Reading the interface between a nanobody and a fungal HPt domain protein

Target, a fungal HPt domain-containing protein: MTTFDQLLDMDDEDDHGFSFSIVSNYFEQAEATFKEMDTALNKGDLSELSRLGHFLKGSSAAIGLSKVKKTCERIQNIGNRQDGEERLTEAEALKRIESLLEQVKEEYAEAEAHLKSIYEEAR

Starting binder, a nanobody (VHH): EVQLVESGGGLVQPGGSLRLSCAASGFSENLILMSWVRQAPGKGLEWVSYISVYGGSTNYADSVKGRFTISRDNSKNTLYLQMNSLRAEDTASYYCARVFLDETITFVWGQGTLVTVSS

This is the structural model for those sequences.
Amino acid sequence: MTTFDQLLDMDDEDDHGFSFSIVSNYFEQAEATFKEMDTALNKGDLSELSRLGHFLKGSSAAIGLSKVKKTCERIQNIGNRQDGEERLTEAEALKRIESLLEQVKEEYAEAEAHLKSIYEEAR
Amino acid sequence: EVQLVESGGGLVQPGGSLRLSCAASGFSENLILMSWVRQAPGKGLEWVSYISVYGGSTNYADSVKGRFTISRDNSKNTLYLQMNSLRAEDTASYYCARVFLDETITFVWGQGTLVTVSS
Repeated sequence: MTTFDQLLDMDDEDDHGFSFSIVSNYFEQAEATFKEMDTALNKGDLSELSRLGHFLKGSSAAIGLSKVKKTCERIQNIGNRQDGEERLTEAEALKRIESLLEQVKEEYAEAEAHLKSIYEEAR
Repeated sequence: EVQLVESGGGLVQPGGSLRLSCAASGFSENLILMSWVRQAPGKGLEWVSYISVYGGSTNYADSVKGRFTISRDNSKNTLYLQMNSLRAEDTASYYCARVFLDETITFVWGQGTLVTVSS
């Protein structure tokens, strides 16, 4: 049973209002966080990018969005200038995060569409 | 540790009004939802209303739409429920709840405040 299936099991059989409210609030949180990441990237603020990556990693894990979680974790680590065993300069870290931010927005868009379709079908 | 304390319940006649408050200690970046939930005697839990942290949007159960209003005061870290045009069916224990997302979904509940609507 996936994390998302466990969330659906918390609802009544015919009423997914509870789980939908949680998922909808996650969407609002994620979109606000992406805008903050854009701002931090424009300022070259690696510490803030790491904090935001850690923040969204945790909420994405709670919802069961494993691709978004994993990419946020890379952003978190690269914001600390670490990519696996590789130590990065600030310029290298910012360049990689720019690419990862584009990637995670795409992963998020796919996940958002999928989750919304599930609730439309369950209606 | 976040703690929630509800207040404002009591006995009121049908058609009357009450305002519930829920004071919270603490703040967390992981908070995504604040809500009111009620439990009528011998019944299950019913979501009454919620307010989203990141968008400020509100939602209400059909049974209370137009009569109840959820609001918040961030400076006092307090959630409110204004209940107007109360009916006997609104009799319940009312709980505030906060929902957090950090690796798991976490709920924090208050102790509840009793609302009795009776002649």

The site is mostly helical. Target Leu7, Met10, Phe18, Ile22, Ala62 and Ile63 form a nonpolar surface facing the binder's CDR3, while polar Ser21, Asn25, Glu28 and Gln29 lie toward CDR1 and CDR2. Numbering is sequential along each chain, not by an antibody scheme. Mutated residues are always the binder's, and the partners they touch are the target's. All structures and outcomes here are computed predictions, with no assay behind them.

1. In CDR1, Glu29 grazes Arg51 and Phe55, and Ile32 grazes Ile22, Asn25 and Gln29. CDR3 Phe107 rests on Met10, Phe18 and Ile22. Is E29V/I32V/F107L a gain, a loss or neutral? Prediction: a loss. Neither valine makes steady contact, Leu107 keeps only Phe18, and binder Tyr54 and Leu101 shed partners. New contacts elsewhere apparently do not compensate.

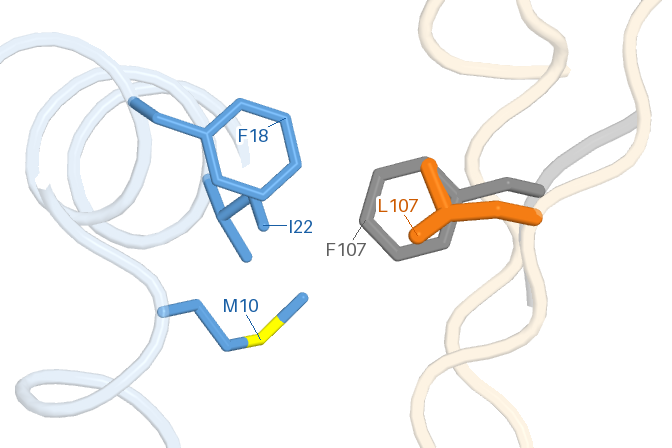
F107L beside target Met10, Phe18 and Ile22, with the old side chain gray, the new one orange and target residues blue. The close-ups each come from a single predicted structure, whose polar contacts are dashed; the description keeps to bonds found in a majority of the models.

2. Glu29 and Ile32 touch the target lightly, while CDR2 Tyr54 lies against Glu28, Gln29 and Phe55. Does E29W/I32L/Y54L favour or disfavour binding? Prediction: neither. Trp29 picks up Phe55 as Leu54 gives it up, and Leu32 settles against Ile22, Asn25 and Gln29. These changes may offset one another.

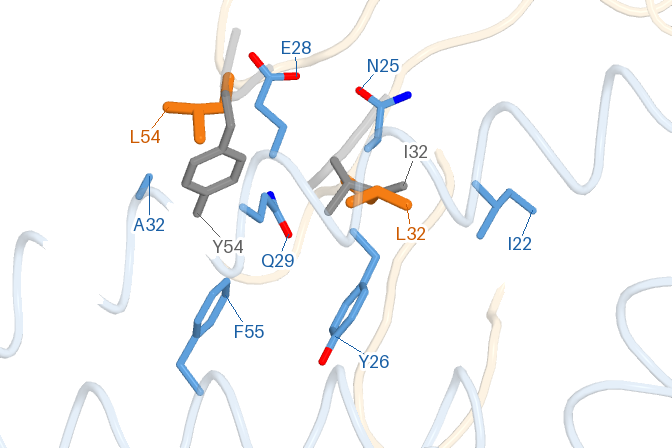
Y54L and I32L near target Ile22, Asn25, Glu28, Gln29 and Phe55.

3. CDR2 Ser52 hydrogen-bonds to Glu28, and CDR3 Ile105 nestles against Leu7, Ile22 and Ala62. Does S52D/I105K improve on the working design, the best so far? Prediction: no, a large step backward, with no reliable binding arrangement. Aspartate could repel Glu28, and lysine would bring charge into a nonpolar patch; either might be responsible.

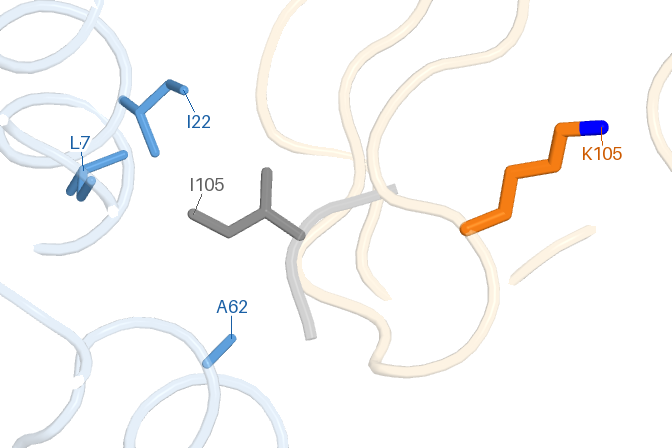
I105K laid onto the earlier design's pose, beside target Leu7, Ile22 and Ala62.

4. Glu29 is peripheral, CDR1 Leu33 brushes Ser21 and Asn25, and CDR3 Leu101 fits among Tyr26, Ser59, Ala62 and Ile63. Is E29I/L33I/L101F a help, a hindrance or neither? Prediction: a major hindrance. The binder finds no convincing placement. A rigid ring may not fit leucine's niche, though the other mutations could contribute.

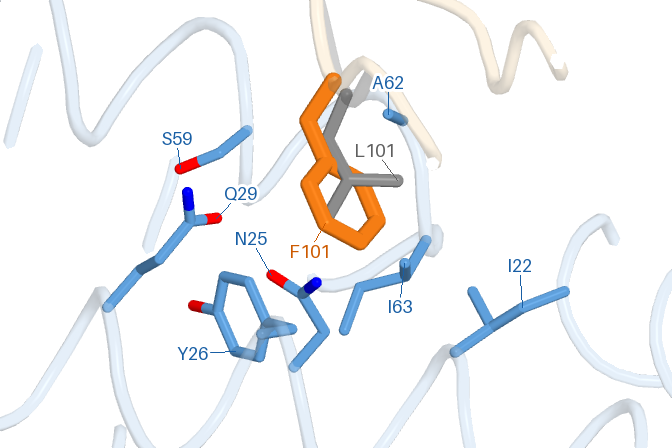
L101F among target Tyr26, Ser59, Ala62 and Ile63.

5. Leu33 again starts with slight contacts, and Leu101 in its niche by Tyr26 and Ile63. Is L33Y/L101V a better, worse or equivalent binder? Prediction: much worse, with no dependable pose. Valine may underfill the niche, or tyrosine may crowd the helix bearing Ser21 and Asn25.

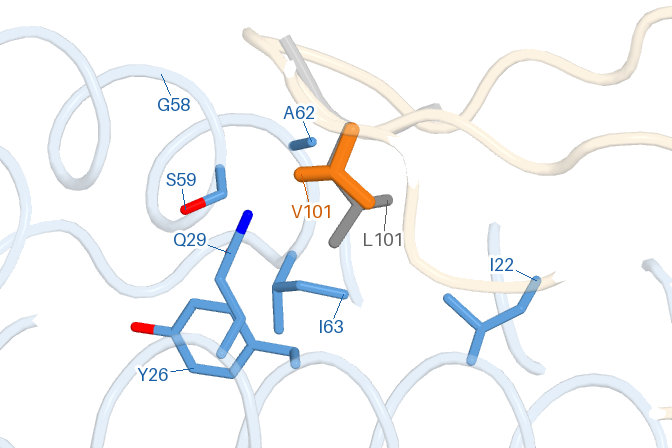
L101V laid onto the earlier design's pose, near target Tyr26, Ala62 and Ile63.

6. Tyr54 covers Glu28, Gln29 and Phe55, and Leu101 sits by Tyr26 and Ile63. If the working design acquires Y54H/L101F, which way does binding move? Prediction: sharply downward, and the pose becomes uncertain. All three replacements of Leu101 so far share this result, suggesting that its shape matters, although none is tested alone.

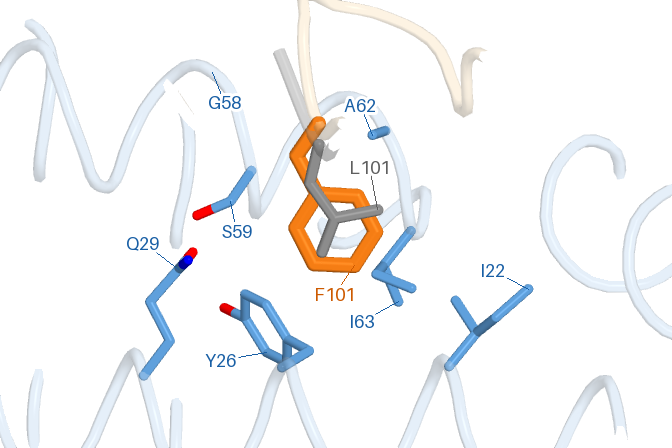
L101F near target Ile22, Tyr26, Ser59 and Ile63.

7. Glu29 hardly engages, CDR2 Tyr50 leans on Ser21, and Phe107 meets Met10, Phe18 and Ile22. Label E29Y/Y50L/F107Y as gain, loss or neutral. Prediction: neutral. Tyr29 finds no lasting partner, while Leu50 and Tyr107 preserve their predecessors' contacts, which probably explains the tie. Binder Ile32 and Leu33 add packing without evident benefit.

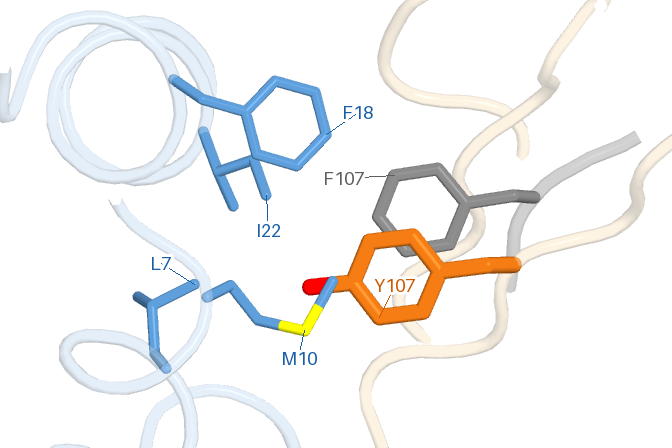
F107Y beside target Leu7, Met10, Phe18 and Ile22.

8. Leu33 skims Ser21 and Asn25, Tyr50 rests on Ser21, and Tyr54 spans Glu28, Gln29 and Phe55. Does L33V/Y50N/Y54L favour or disfavour binding? Prediction: it favours binding, and becomes the working design. Val33 packs against Ile22 and Asn25, Asn50 adds a hydrogen bond to Ser21, and Leu54 retains Glu28 and Gln29. Smaller side chains may seat better against this helix, but the credit cannot be divided.

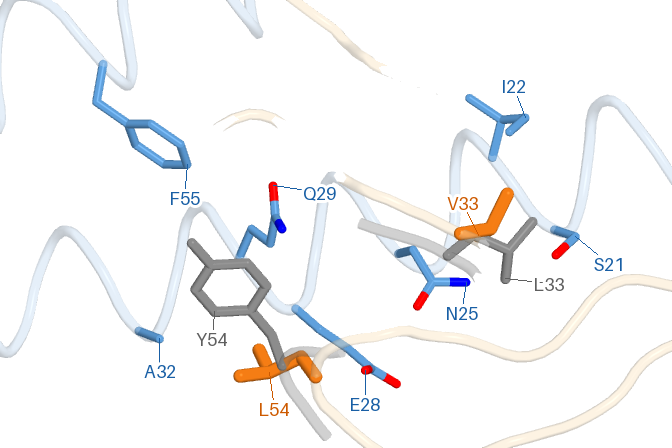
Y54L and L33V along target Ser21, Ile22, Asn25, Glu28 and Gln29.

9. Val33 contacts Ile22 and Asn25, and Ile105 now contacts Leu7, Met10 and Ala62. Is V33D/I105S an improvement? Prediction: no, a long step backward, leaving no trustworthy pose. Both mutations put polar groups against largely nonpolar surface, probably sacrificing packing and making water harder to shed.

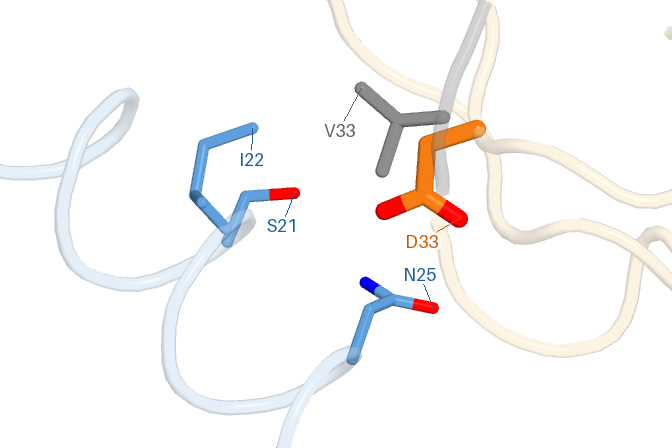
V33D laid onto the earlier design's pose, near target Ser21, Ile22 and Asn25.

10. CDR2 Gly55 scarcely reaches Glu28, and Phe107 now packs only against Phe18. What is the verdict on G55S/F107I: help, hindrance or neither? Prediction: a help, and both mutations are carried forward. Ser55 hydrogen-bonds to Glu28, Ile107 reaches Met10 as well as Phe18, and binder Ser35, Val37 and Ala97 close around Phe18. Together these seem to outweigh Asn50 losing its hydrogen bond to Ser21.

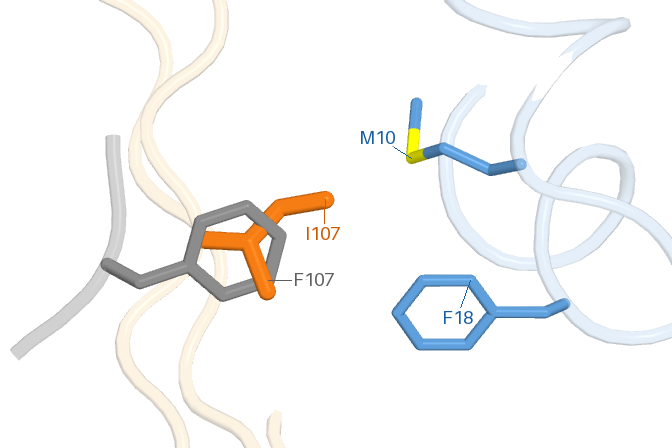
F107I beside target Met10 and Phe18.

11. CDR1 Leu31 grazes Gln29, Asn50 lies against Ser21, and Ile105 meets Leu7, Met10 and Ala62. Evaluate L31M/N50Y/I105Y: better, worse or equivalent? Prediction: a far worse binder. Met31 has no stable contact, Tyr50 still touches Ser21, and Tyr105 trades Met10 for Ile22 and Ile63. The contacts alone do not explain so large a drop.

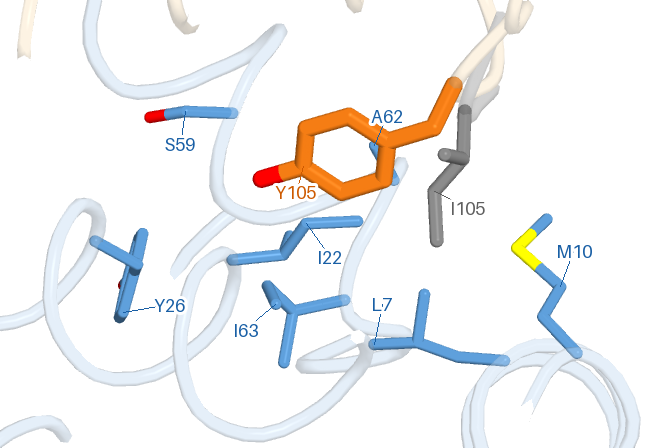
I105Y among target Leu7, Met10, Ile22, Ala62 and Ile63.

12. Ser55 hydrogen-bonds to Glu28, which CDR2 Ser57 only brushes, and CDR3 Val99 sits on Phe18 and Ile22. With S55K/S57Y/V99F, which way would binding move? Prediction: steeply downward. Lys55 and Tyr57 merely pack against Glu28, which loses its hydrogen bonds from binder positions 52 and 55. Phe99 adds Met10, but binder Ser35 and Val37 leave Phe18. The added bulk may prevent a close fit.

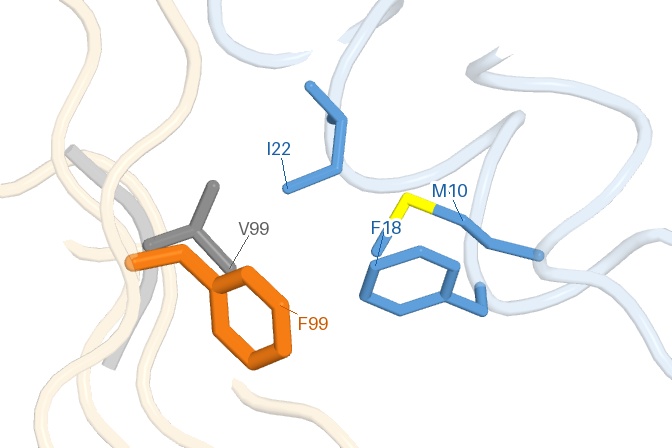
V99F beside target Met10, Phe18 and Ile22.

13. Ser52 now hydrogen-bonds to both Asn25 and Glu28. Is S52G a gain, a loss or neutral? Prediction: a gain, so it joins the working design. Gly52 only grazes Asn25, yet binder Val33 regains Ile22, Asn50 recovers its bond to Ser21, and the backbone of framework Trp47 bonds to Asp12. Binder Ser35, Val37 and Ala97 loosen from Phe18. This lone mutation earns the credit, perhaps by giving CDR2 room to settle.

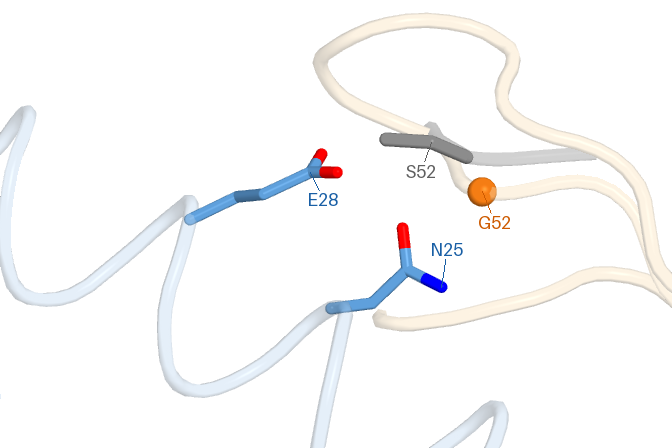
S52G near target Asn25 and Glu28.

14. CDR1 Ser35 lightly touches Phe18, Ser57 now hydrogen-bonds to Asn25, and CDR3 Asp102 skirts Gly58 and Ala62. Does S35D/S57Y/D102N favour or disfavour binding? Prediction: it disfavours binding. Asp35 bonds to Ser21 but puts charge against Phe18, Tyr57 forfeits the Asn25 bond, and Asn102 stays marginal. Binder Asn59 also loses a bond to Ser21. The disturbed polar network plausibly costs more than extra packing on Phe18 returns.

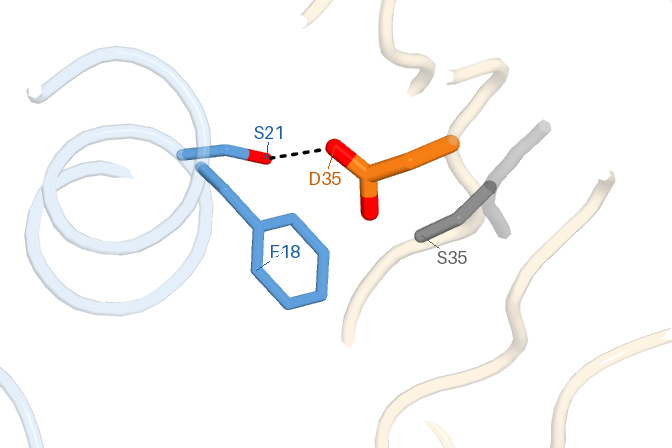
S35D beside target Phe18 and Ser21.

15. Leu54 packs against Glu28 and Gln29, Ser55 bonds to Glu28, and CDR3 Glu103 makes a backbone-to-backbone hydrogen bond with Gly58. Does L54I/S55P/E103P improve on the working design? Prediction: no, a big step backward. Ile54 keeps only Glu28, Pro55 disengages, Pro103 bonds to the Ala62 backbone instead, and binder Asn59 leaves Ser21. Proline restricts the backbone and lacks an amide hydrogen, so it may reshape both loops.

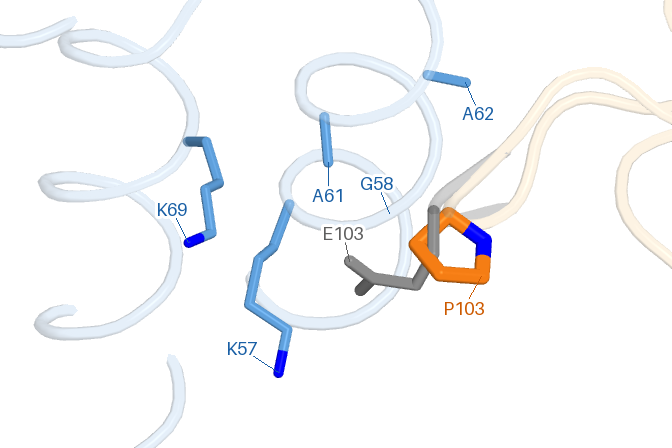
E103P near target Gly58, Ala61 and Ala62.

The best design overall is variant 13, which carries L33V, Y50N, S52G, Y54L, G55S and F107I. It is predicted to bind far better than the starting nanobody, with a confidently modelled interface.

Final sequence: EVQLVESGGGLVQPGGSLRLSCAASGFSENLIVMSWVRQAPGKGLEWVSNIGVLSGSTNYADSVKGRFTISRDNSKNTLYLQMNSLRAEDTASYYCARVFLDETITIVWGQGTLVTVSS

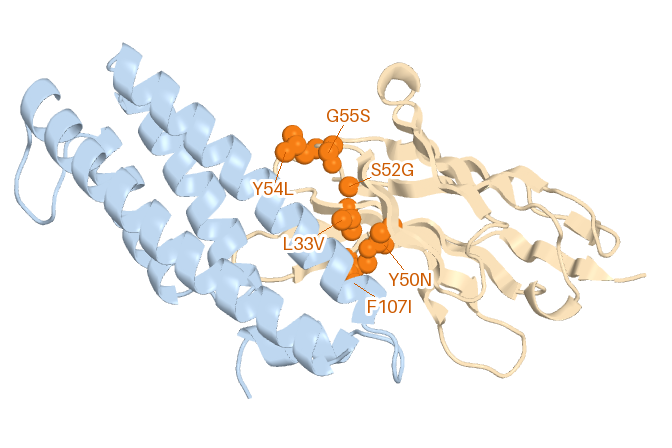
The final complex, with the target pale blue, the binder pale orange and side chains that differ from the start as orange spheres.

What does this target want? On its nonpolar surface, the predictions favour moderately sized aliphatic side chains. Binder Leu101 fits among Ile22, Tyr26, Ser59, Ala62 and Ile63; Ile105 covers Leu7, Met10 and Ala62; Val99 covers Phe18 and Ile22; and Val33 meets Ile22 and Asn25. Framework Trp47 adds packing on Gly17 and Phe18, and the Glu103 backbone pairs with Gly58.

Along the target's polar stretch, they favour small, uncharged hydrogen-bonding groups: binder Asn50 and Asn59 for Ser21, Ser57 for Asn25, and Ser55 for Glu28. Glycine is preferred at binder position 52, and leucine suffices at 54. Binder position 29 appears to contribute little.

The predictions argue against replacing Leu101, putting polar or aromatic groups at 105, adding aspartate at 33, 35 or 52, enlarging 57 or 99, and introducing proline at 55 or 103. These cautions come from combined mutations, so each remains an inference.